Designing a minibinder against an archaeal histone domain protein

The target is the transcription factor CBF/NF-Y/archaeal histone domain-containing protein from Archaea.

Target sequence: MVGRVLSLFDMDRFLRNAGAERVGEDASIKLCQLLEDSAEEVIAKAKVLARHAGRNNVIREDIVLAANLLYAL

Starting binder sequence: SLSEEDIRLIAVADALKYVIPEVIRILREVLSLEQALAVVERMAESFAERYLERVGGEPGAEEFAERFLREVRRRLRRYAREARR

Backbone model:
């Protein structure tokens, strides 16, 4: 499970700042769910890539490669 | 080295690059296309700012953030062009 990088409060603020007349609770929830779920998959893959490289730490490049492998194909 | 929170921030940002169509479809529930495009760009800018606040002293961090924003903007322009079909 991905931690709290994005909150419903943050998402609500993005929508309000963009000029949404009413903040749609459903839209904020869907966005948080989509992004947090996607990030969780990326992190899991990045950890595998780090271990494959013989490291016990994730570096920025592991994350970039993981996202590419999961989504660009 | 990256903390768990830094890793999460980078992962959210990188995933955003690839899920722009899905994000826009959700934003369009409450925003026009132009507003939705602006939100995605603003989100990407916010992620880059938070990244640099956390790791800006590391080698290559600013270049990484700049490249990330350039990629998002490029993908947004591509999406907008195709969405007018």

All structures here are computed rather than measured, so read every effect on binding as a prediction.

1. Problem: The template, meaning the best design so far, is at first the starting binder. Its Asp14 touches target Val64 and Ala67, its Phe64 touches target Arg60 and Val64, and its Gly57 has no steady partner. True or false: changing aspartate 14 to tyrosine, glycine 57 to aspartate and phenylalanine 64 to tyrosine weakens predicted binding. Solution: False; it barely shifts, and the template stays. Tyr14 keeps only target Val64, while Tyr64 trades that residue for a hydrogen bond to target Glu61. Gains and losses may cancel.

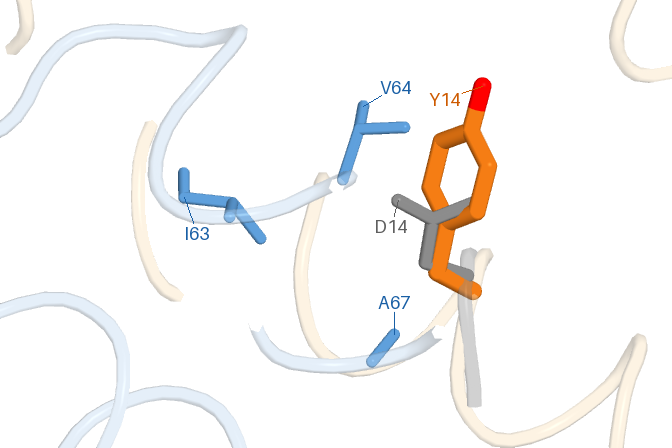
Aspartate 14 to tyrosine near target Val64 and Ala67, with the old side chain gray, the new one orange and target residues blue. Only one of the repeated predictions is pictured each time, with dashes for its possible hydrogen bonds; the description keeps to bonds found in a majority of the models.

2. Problem: This candidate changes aspartate 14 to methionine, glutamine 35 to threonine and methionine 43 to tryptophan. The old residues meet, respectively, target Val64 and Ala67, the Ala18 backbone, and Met11 and Phe14. Is predicted binding worse than the template's? Solution: No, they are comparable, and the template stays. Met14 keeps the same partners, Thr35 loses the backbone hydrogen bond, and Trp43 adds target Leu35. This hydrophobic patch seems to have room for a large ring.

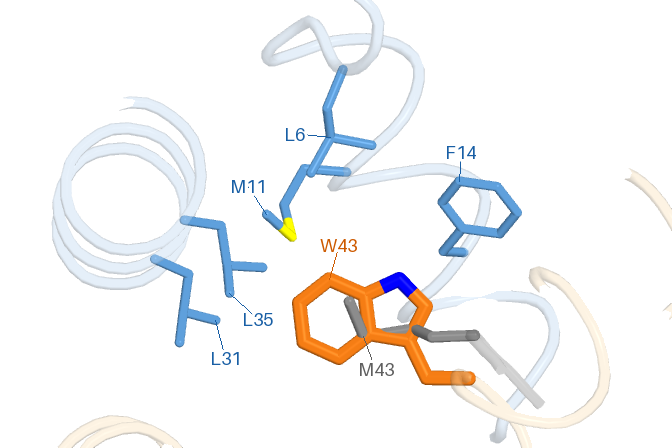
Methionine 43 to tryptophan near target Met11, Phe14 and Leu35.

3. Problem: Binder Arg8 lies against target Val2, Gly3, Val5 and Ile43, Ile10 against target Ile63, and Leu16 against target Leu35. Where does changing arginine 8 to alanine, isoleucine 10 to glycine and leucine 16 to valine leave predicted binding? Solution: Far behind the template. The candidate cannot be placed reliably on the target. Trimming all three side chains removes packing surface, and glycine may loosen the first helix, but their effects cannot be separated.

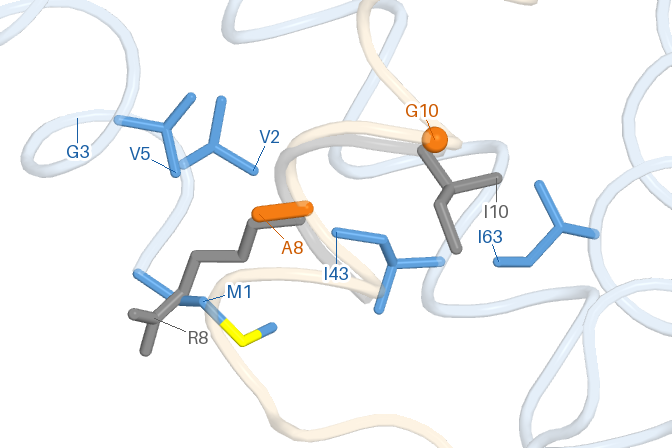
Arginine 8 to alanine and isoleucine 10 to glycine, with target Val5, Ile43 and Ile63.

4. Problem: Binder Glu29 forms a salt bridge with target Lys30, Ala61 grazes target Arg60, and Phe64 rests on target Arg60 and Val64. Does changing glutamate 29 to aspartate, alanine 61 to serine and phenylalanine 64 to glutamine weaken or strengthen the modeled grip? Solution: Neither, so the template stays. Asp29 preserves the salt bridge, Ser61 has no steady contact, and Gln64 hydrogen-bonds to target Arg60, perhaps making up for the lost ring.

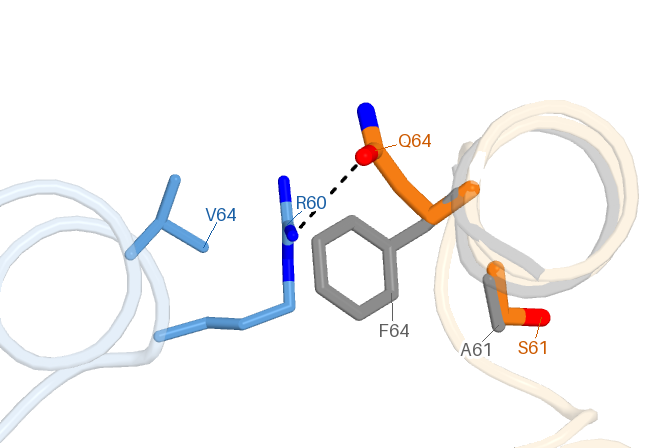
Phenylalanine 64 to glutamine and alanine 61 to serine near target Arg60 and Val64.

5. Problem: Binder Arg8 touches the target's N-terminal stretch and Ile43, while Glu22 and Ala61 brush target Leu34 and Arg60, respectively. True or false: changing arginine 8 to tyrosine, glutamate 22 to aspartate and alanine 61 to serine weakens predicted binding. Solution: False; it hardly moves, and the template stays. Tyr8 contacts target Val5, Ala39 and Ile43 and hydrogen-bonds to target Glu40, while Asp22 settles on target Leu34. Position 8 apparently needs no positive charge.

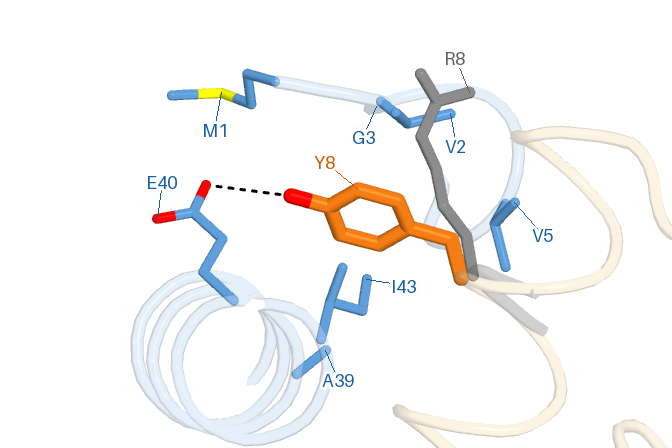
Arginine 8 to tyrosine near target Val5, Glu40 and Ile43.

6. Problem: Binder Ile7 sits among target Ile43, Val58 and Ile63, the loop residue Leu31 on target Ala18 and Ala20, and Met43 on target Met11 and Phe14. Is predicted binding worse after changing isoleucine 7 to phenylalanine, leucine 31 to methionine and methionine 43 to leucine? Solution: Yes, far worse. Phe7 exchanges target Ile43 for Ile59, Met31 loses target Ala18, and Leu43 loses target Met11. All remain hydrophobic, which suggests that shape matters at one or more of these sites.

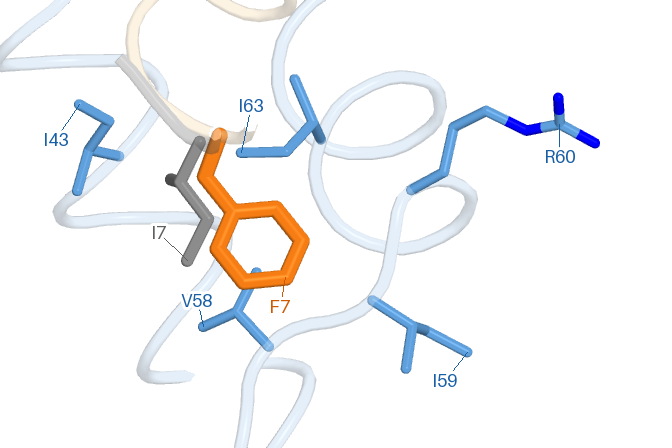
Isoleucine 7 to phenylalanine near target Ile43, Val58 and Ile63.

7. Problem: Binder Tyr18 lies along target Ala67 and Tyr71 and hydrogen-bonds to target Asn68. Leu31 covers target Ala18 and Ala20, and Tyr51 hydrogen-bonds to target Arg60. Where does changing tyrosine 18 to arginine, leucine 31 to serine and tyrosine 51 to tryptophan put predicted binding? Solution: Far behind the template. Arg18 retains its hydrogen bond, but Trp51 merely rests on target Arg60 and Ser31 has no steady partner. Either loss could contribute.

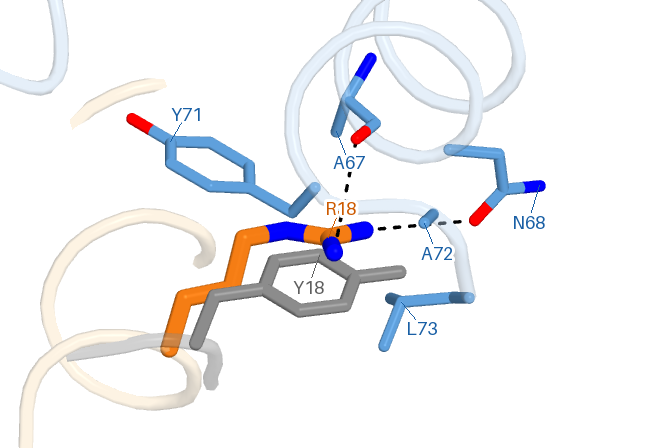
Tyrosine 18 to arginine near target Ala67, Asn68 and Tyr71.

8. Problem: On the binder's first helix, Glu5 grazes target Val5, Ala11 nestles among target Ala39, Val42 and Ile43, and Leu16 meets target Leu35. Does changing glutamate 5 to arginine, alanine 11 to aspartate and leucine 16 to methionine weaken or strengthen the modeled grip? Solution: It weakens it greatly, and no dependable binding arrangement emerges. One plausible cause is the cost of burying aspartate's charge among hydrophobic side chains.

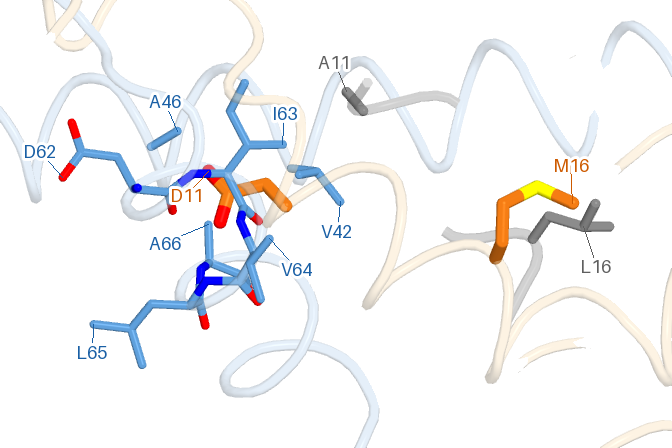
Alanine 11 to aspartate and leucine 16 to methionine, overlaid on the template's pose, with target Val42, Ile63 and Val64.

9. Problem: Binder Leu9 touches target Val5, Ala11 faces target Ala39, Val42 and Ile43, and Phe64 meets target Arg60 and Val64. True or false: changing leucine 9 to lysine, alanine 11 to methionine and phenylalanine 64 to isoleucine weakens predicted binding. Solution: True, by a wide margin. Lys9 keeps its partner, Ile64 only skims target Arg60, and Met11 now meets target Ile43 and Ile63. Binder Ile7 loses target Ile43 and Val58, suggesting that the longer methionine displaces the helix.

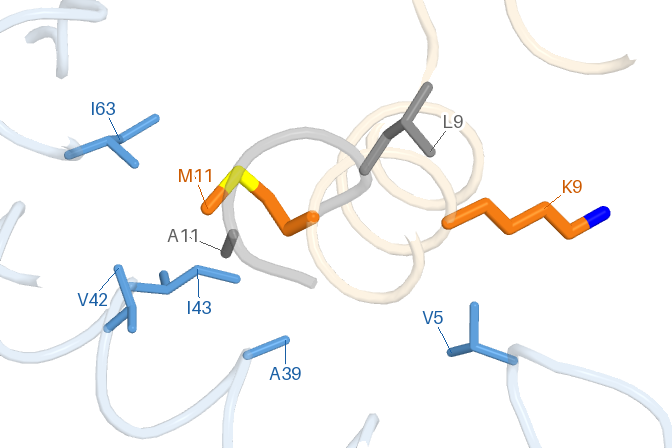
Alanine 11 to methionine and leucine 9 to lysine near target Val5, Ile43 and Ile63.

10. Problem: Binder Val19 touches target Tyr71, Arg42 touches target Phe14, and Glu49 has no steady partner. Is predicted binding worse after changing valine 19 to asparagine, arginine 42 to alanine and glutamate 49 to arginine? Solution: No, it is better, and this candidate becomes the template. Asn19 lightly brushes target Leu34, Ser38 and Tyr71, while Arg49 stays unengaged. Ala42 keeps target Phe14, which binder Val39 now also reaches. Removing arginine's bulk may help the second helix settle, though the contacts offer no clear explanation.

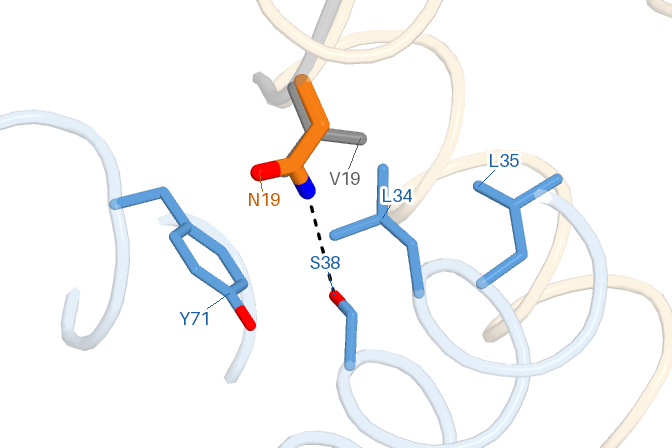
Valine 19 to asparagine near target Leu34, Ser38 and Tyr71.

11. Problem: In the new template, Ile10 touches target Ile63, Tyr18 meets target Ala67, Asn68, Tyr71 and Ala72, and Phe47 touches target Leu6. Where does changing isoleucine 10 to leucine, tyrosine 18 to alanine and phenylalanine 47 to leucine leave predicted binding? Solution: Level with the template, which stays. Both leucines preserve the old contacts, and Leu10 adds target Arg60. Ala18 keeps only target Tyr71, so the binder's ring and its hydrogen bond appear dispensable here.

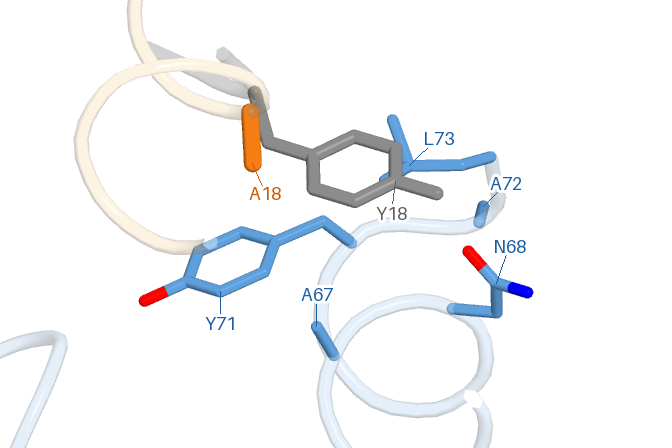
Tyrosine 18 to alanine near target Ala67, Asn68 and Tyr71.

12. Problem: Binder Tyr18 lies along the target's last helix, Phe47 on target Leu6, and Phe64 on target Arg60 and Val64. Does changing tyrosine 18 to valine, phenylalanine 47 to asparagine and phenylalanine 64 to aspartate weaken or strengthen the modeled grip? Solution: It weakens it. Val18 still meets target Ala67 and Tyr71, and Asp64 forms a salt bridge with target Arg60. Polar Asn47, however, loses target Leu6, a hydrophobic contact that the salt bridge may not repay.

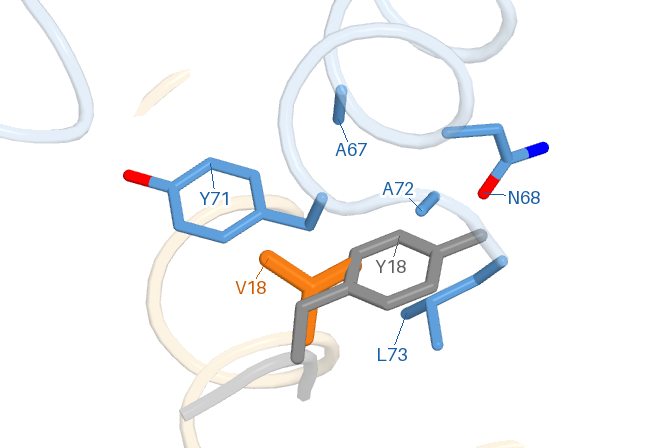
Tyrosine 18 to valine near target Ala67, Asn68 and Tyr71.

13. Problem: Binder Leu2 touches target Ile59 and Arg60, Met43 touches target Met11 and Phe14, and Phe47 touches target Leu6. True or false: changing leucine 2 to isoleucine, methionine 43 to tyrosine and phenylalanine 47 to isoleucine weakens predicted binding. Solution: True. Tyr43 keeps both partners, but Ile2 loses target Arg60 and Ile47 loses target Leu6. Since leucine holds that last contact in candidate 11, position 47 probably needs suitable shape as well as hydrophobicity.

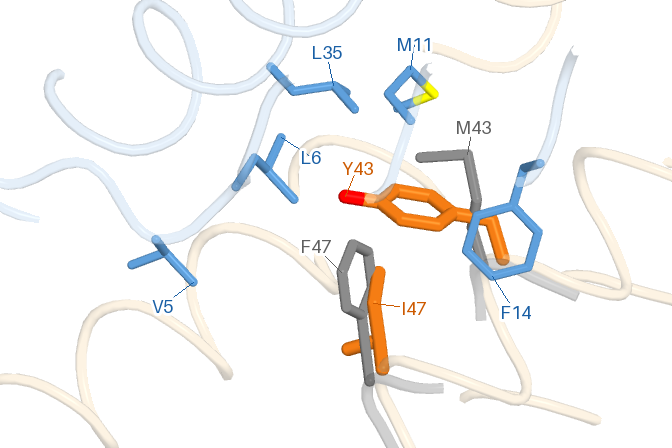
Methionine 43 to tyrosine and phenylalanine 47 to isoleucine near target Leu6, Met11 and Phe14.

14. Problem: Binder Glu4 grazes target Lys47, Ala15 meets target Leu35 and Ser38, and Gln35 hydrogen-bonds to the backbone of target Ala18. Is predicted binding worse after changing glutamate 4 to tyrosine, alanine 15 to valine and glutamine 35 to asparagine? Solution: No, it is comparable, and the template stays. Tyr4 skims target Gly3 and Ile43, and Asn35 preserves the hydrogen bond. Val15 adds target Ala39, so a little extra bulk seems to fit there.

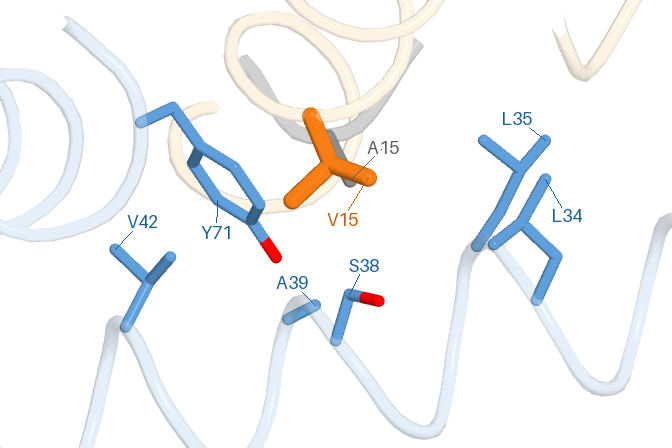
Alanine 15 to valine near target Leu35, Ser38 and Ala39.

15. Problem: The template's Arg8 touches target Gly3 and Ile43, Ala11 faces target Ala39, Val42 and Ile43, and Leu31 meets target Ala20. Where does changing arginine 8 to leucine, alanine 11 to methionine and leucine 31 to phenylalanine put predicted binding? Solution: Far behind the template. Leu8 moves to target Val5, Phe31 keeps its partner, and Met11 adds target Ile63. Yet binder Ile7, Val12 and Asp14 each lose a contact, again suggesting crowding around position 11.

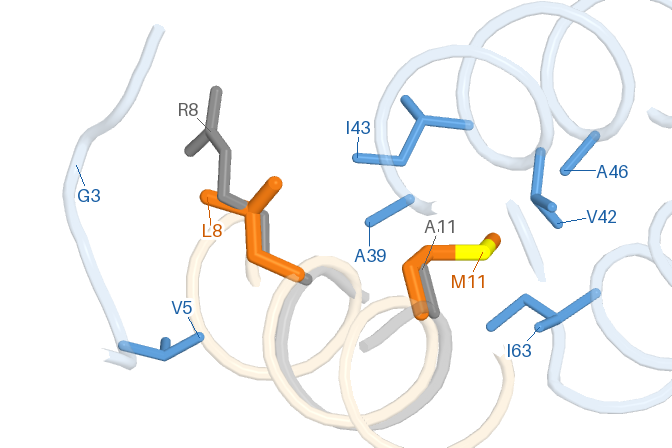
Alanine 11 to methionine and arginine 8 to leucine near target Val5, Val42 and Ile43.

16. Problem: Binder Ala11, Ala15 and Leu16 line the target helix between Leu35 and Ile43. Does changing alanine 11 to tyrosine, alanine 15 to tryptophan and leucine 16 to phenylalanine weaken or strengthen the modeled grip? Solution: It weakens it sharply. The complex is too uncertain for contacts to be read, but such large rings probably cannot fit between closely packed helices.

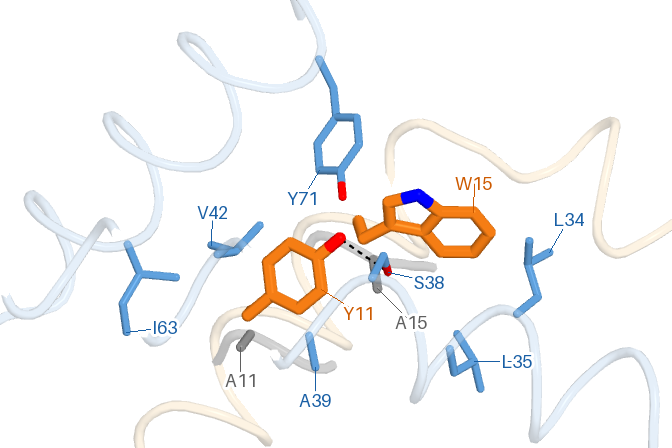
Alanine 11 to tyrosine and alanine 15 to tryptophan, with target Leu35, Ser38, Ala39 and Val42.

17. Problem: Binder Arg8 touches target Gly3 and Ile43, Leu27 touches target Leu31, and Ala61 grazes target Arg60. True or false: changing arginine 8 to alanine, leucine 27 to alanine and alanine 61 to lysine weakens predicted binding. Solution: False, it strengthens, and this candidate becomes the template. Ala8 rests on target Val2 and Val5, while Ala27 and Lys61 only brush target Leu15 and Arg60, respectively. Binder Asn19 and Ile26 now engage target Leu34, so smaller side chains may help seat the first helix. Candidate 3 also carries Ala8, which suggests that its other substitutions drive its setback.

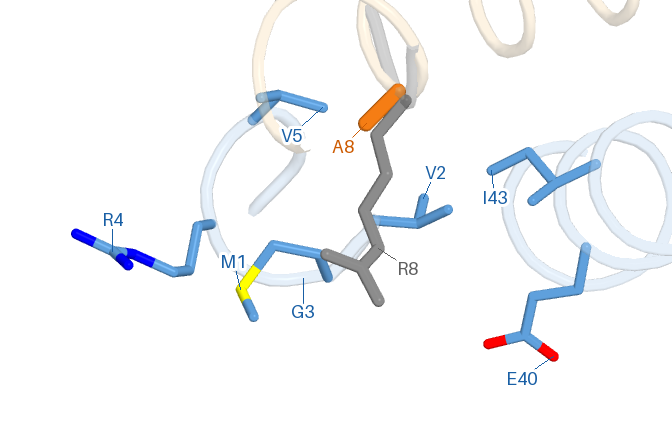
Arginine 8 to alanine near target Val2, Val5 and Ile43.

18. Problem: In this template, Tyr18 meets target Ala67, Asn68 and Tyr71, Ile24 has no steady partner, and Phe47 touches target Leu6. Is predicted binding worse after changing tyrosine 18 to isoleucine, isoleucine 24 to valine and phenylalanine 47 to leucine? Solution: No, it is comparable, and the template stays. Ile18 gives up the hydrogen bond to target Asn68, Val24 remains unengaged, and Leu47 holds target Leu6. Preserved hydrophobic packing seems sufficient.

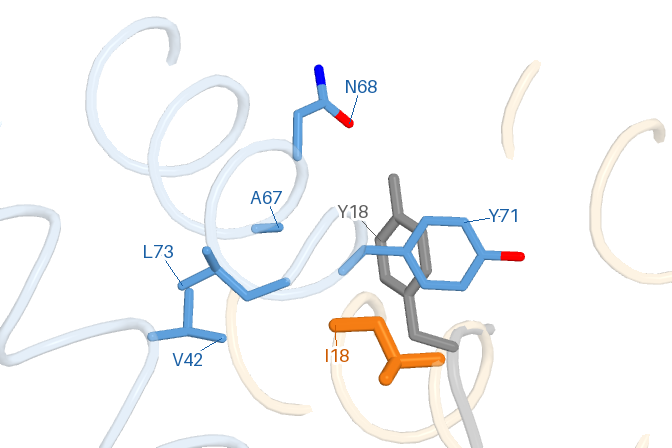
Tyrosine 18 to isoleucine near target Ala67, Asn68 and Tyr71.

19. Problem: Binder Ala11 faces target Ala39, Val42 and Ile43, Leu31 covers target Ala18, Gly19 and Ala20, and Tyr51 hydrogen-bonds to target Arg60. Where does changing alanine 11 to leucine, leucine 31 to phenylalanine and tyrosine 51 to phenylalanine leave predicted binding? Solution: Far behind the template. Leu11 keeps its partners, but binder Ile7 loses target Ile43 and Val58. Phe31 trades target Gly19 for Leu15, and Phe51, lacking a hydroxyl, loses its hydrogen bond. Crowding and that lost bond may both contribute.

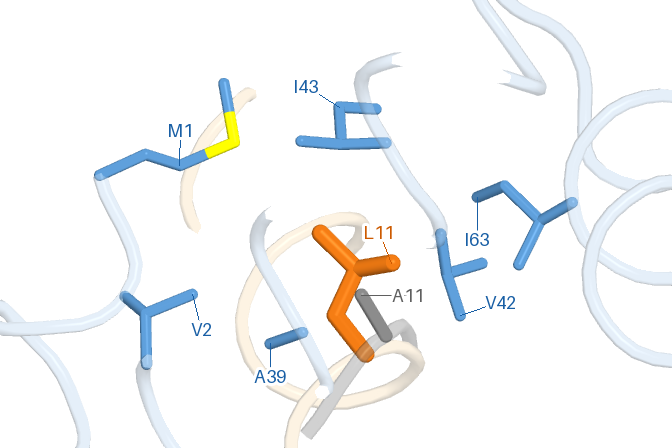
Alanine 11 to leucine near target Ala39, Val42 and Ile43.

The best design overall is candidate 17, which is predicted to bind better than the start and has a confidently modeled interface. It carries Asn19, Ala42 and Arg49 from candidate 10, plus its own Ala8, Ala27 and Lys61.

Final binder sequence: SLSEEDIALIAVADALKYNIPEVIRIAREVLSLEQALAVVEAMAESFARRYLERVGGEPGKEEFAERFLREVRRRLRRYAREARR

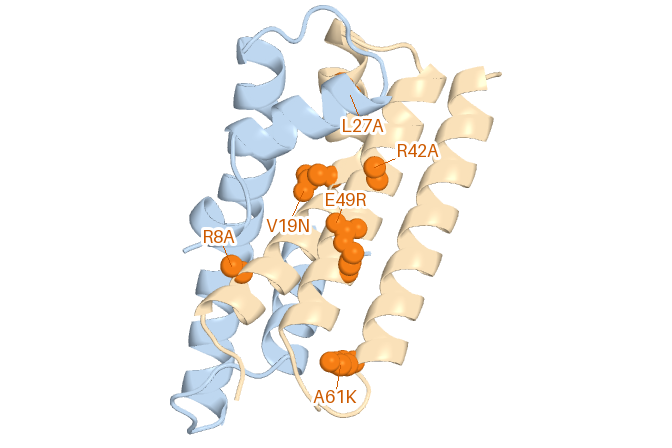
The final complex, with the target pale blue, the binder pale orange and side chains that differ from the start as orange spheres.

The predictions favor a binder whose first helix lies close against the target's hydrophobic surface, though every substitution comes in a group and each position's role is inferred. That helix places Ile7 against target Ile43, Val58 and Ile63, Ala11 against target Ala39, Val42 and Ile43, and a small residue, alanine or valine, at position 15. In the best design, Asn19 also hydrogen-bonds to target Ser38, and Glu29 pairs with target Lys30.

Beyond that helix, the predictions favor Leu31 over target Ala18 to Ala20, methionine or tryptophan at 43 against target Met11 and Phe14, phenylalanine or leucine at 47 against target Leu6, and Tyr51 hydrogen-bonded to target Arg60. Binder positions 8, 14, 18 and 64 accept more varied side chains.

They disfavor bulk or charge at binder position 11 and side chains at 47 that miss target Leu6. Every candidate that replaces the binder's Ile7, Leu16, Leu31 or Tyr51 also falls far behind, although accompanying substitutions may be responsible. Both predicted gains include trimming long side chains to alanine, which suggests that this target favors a close fit over added bulk.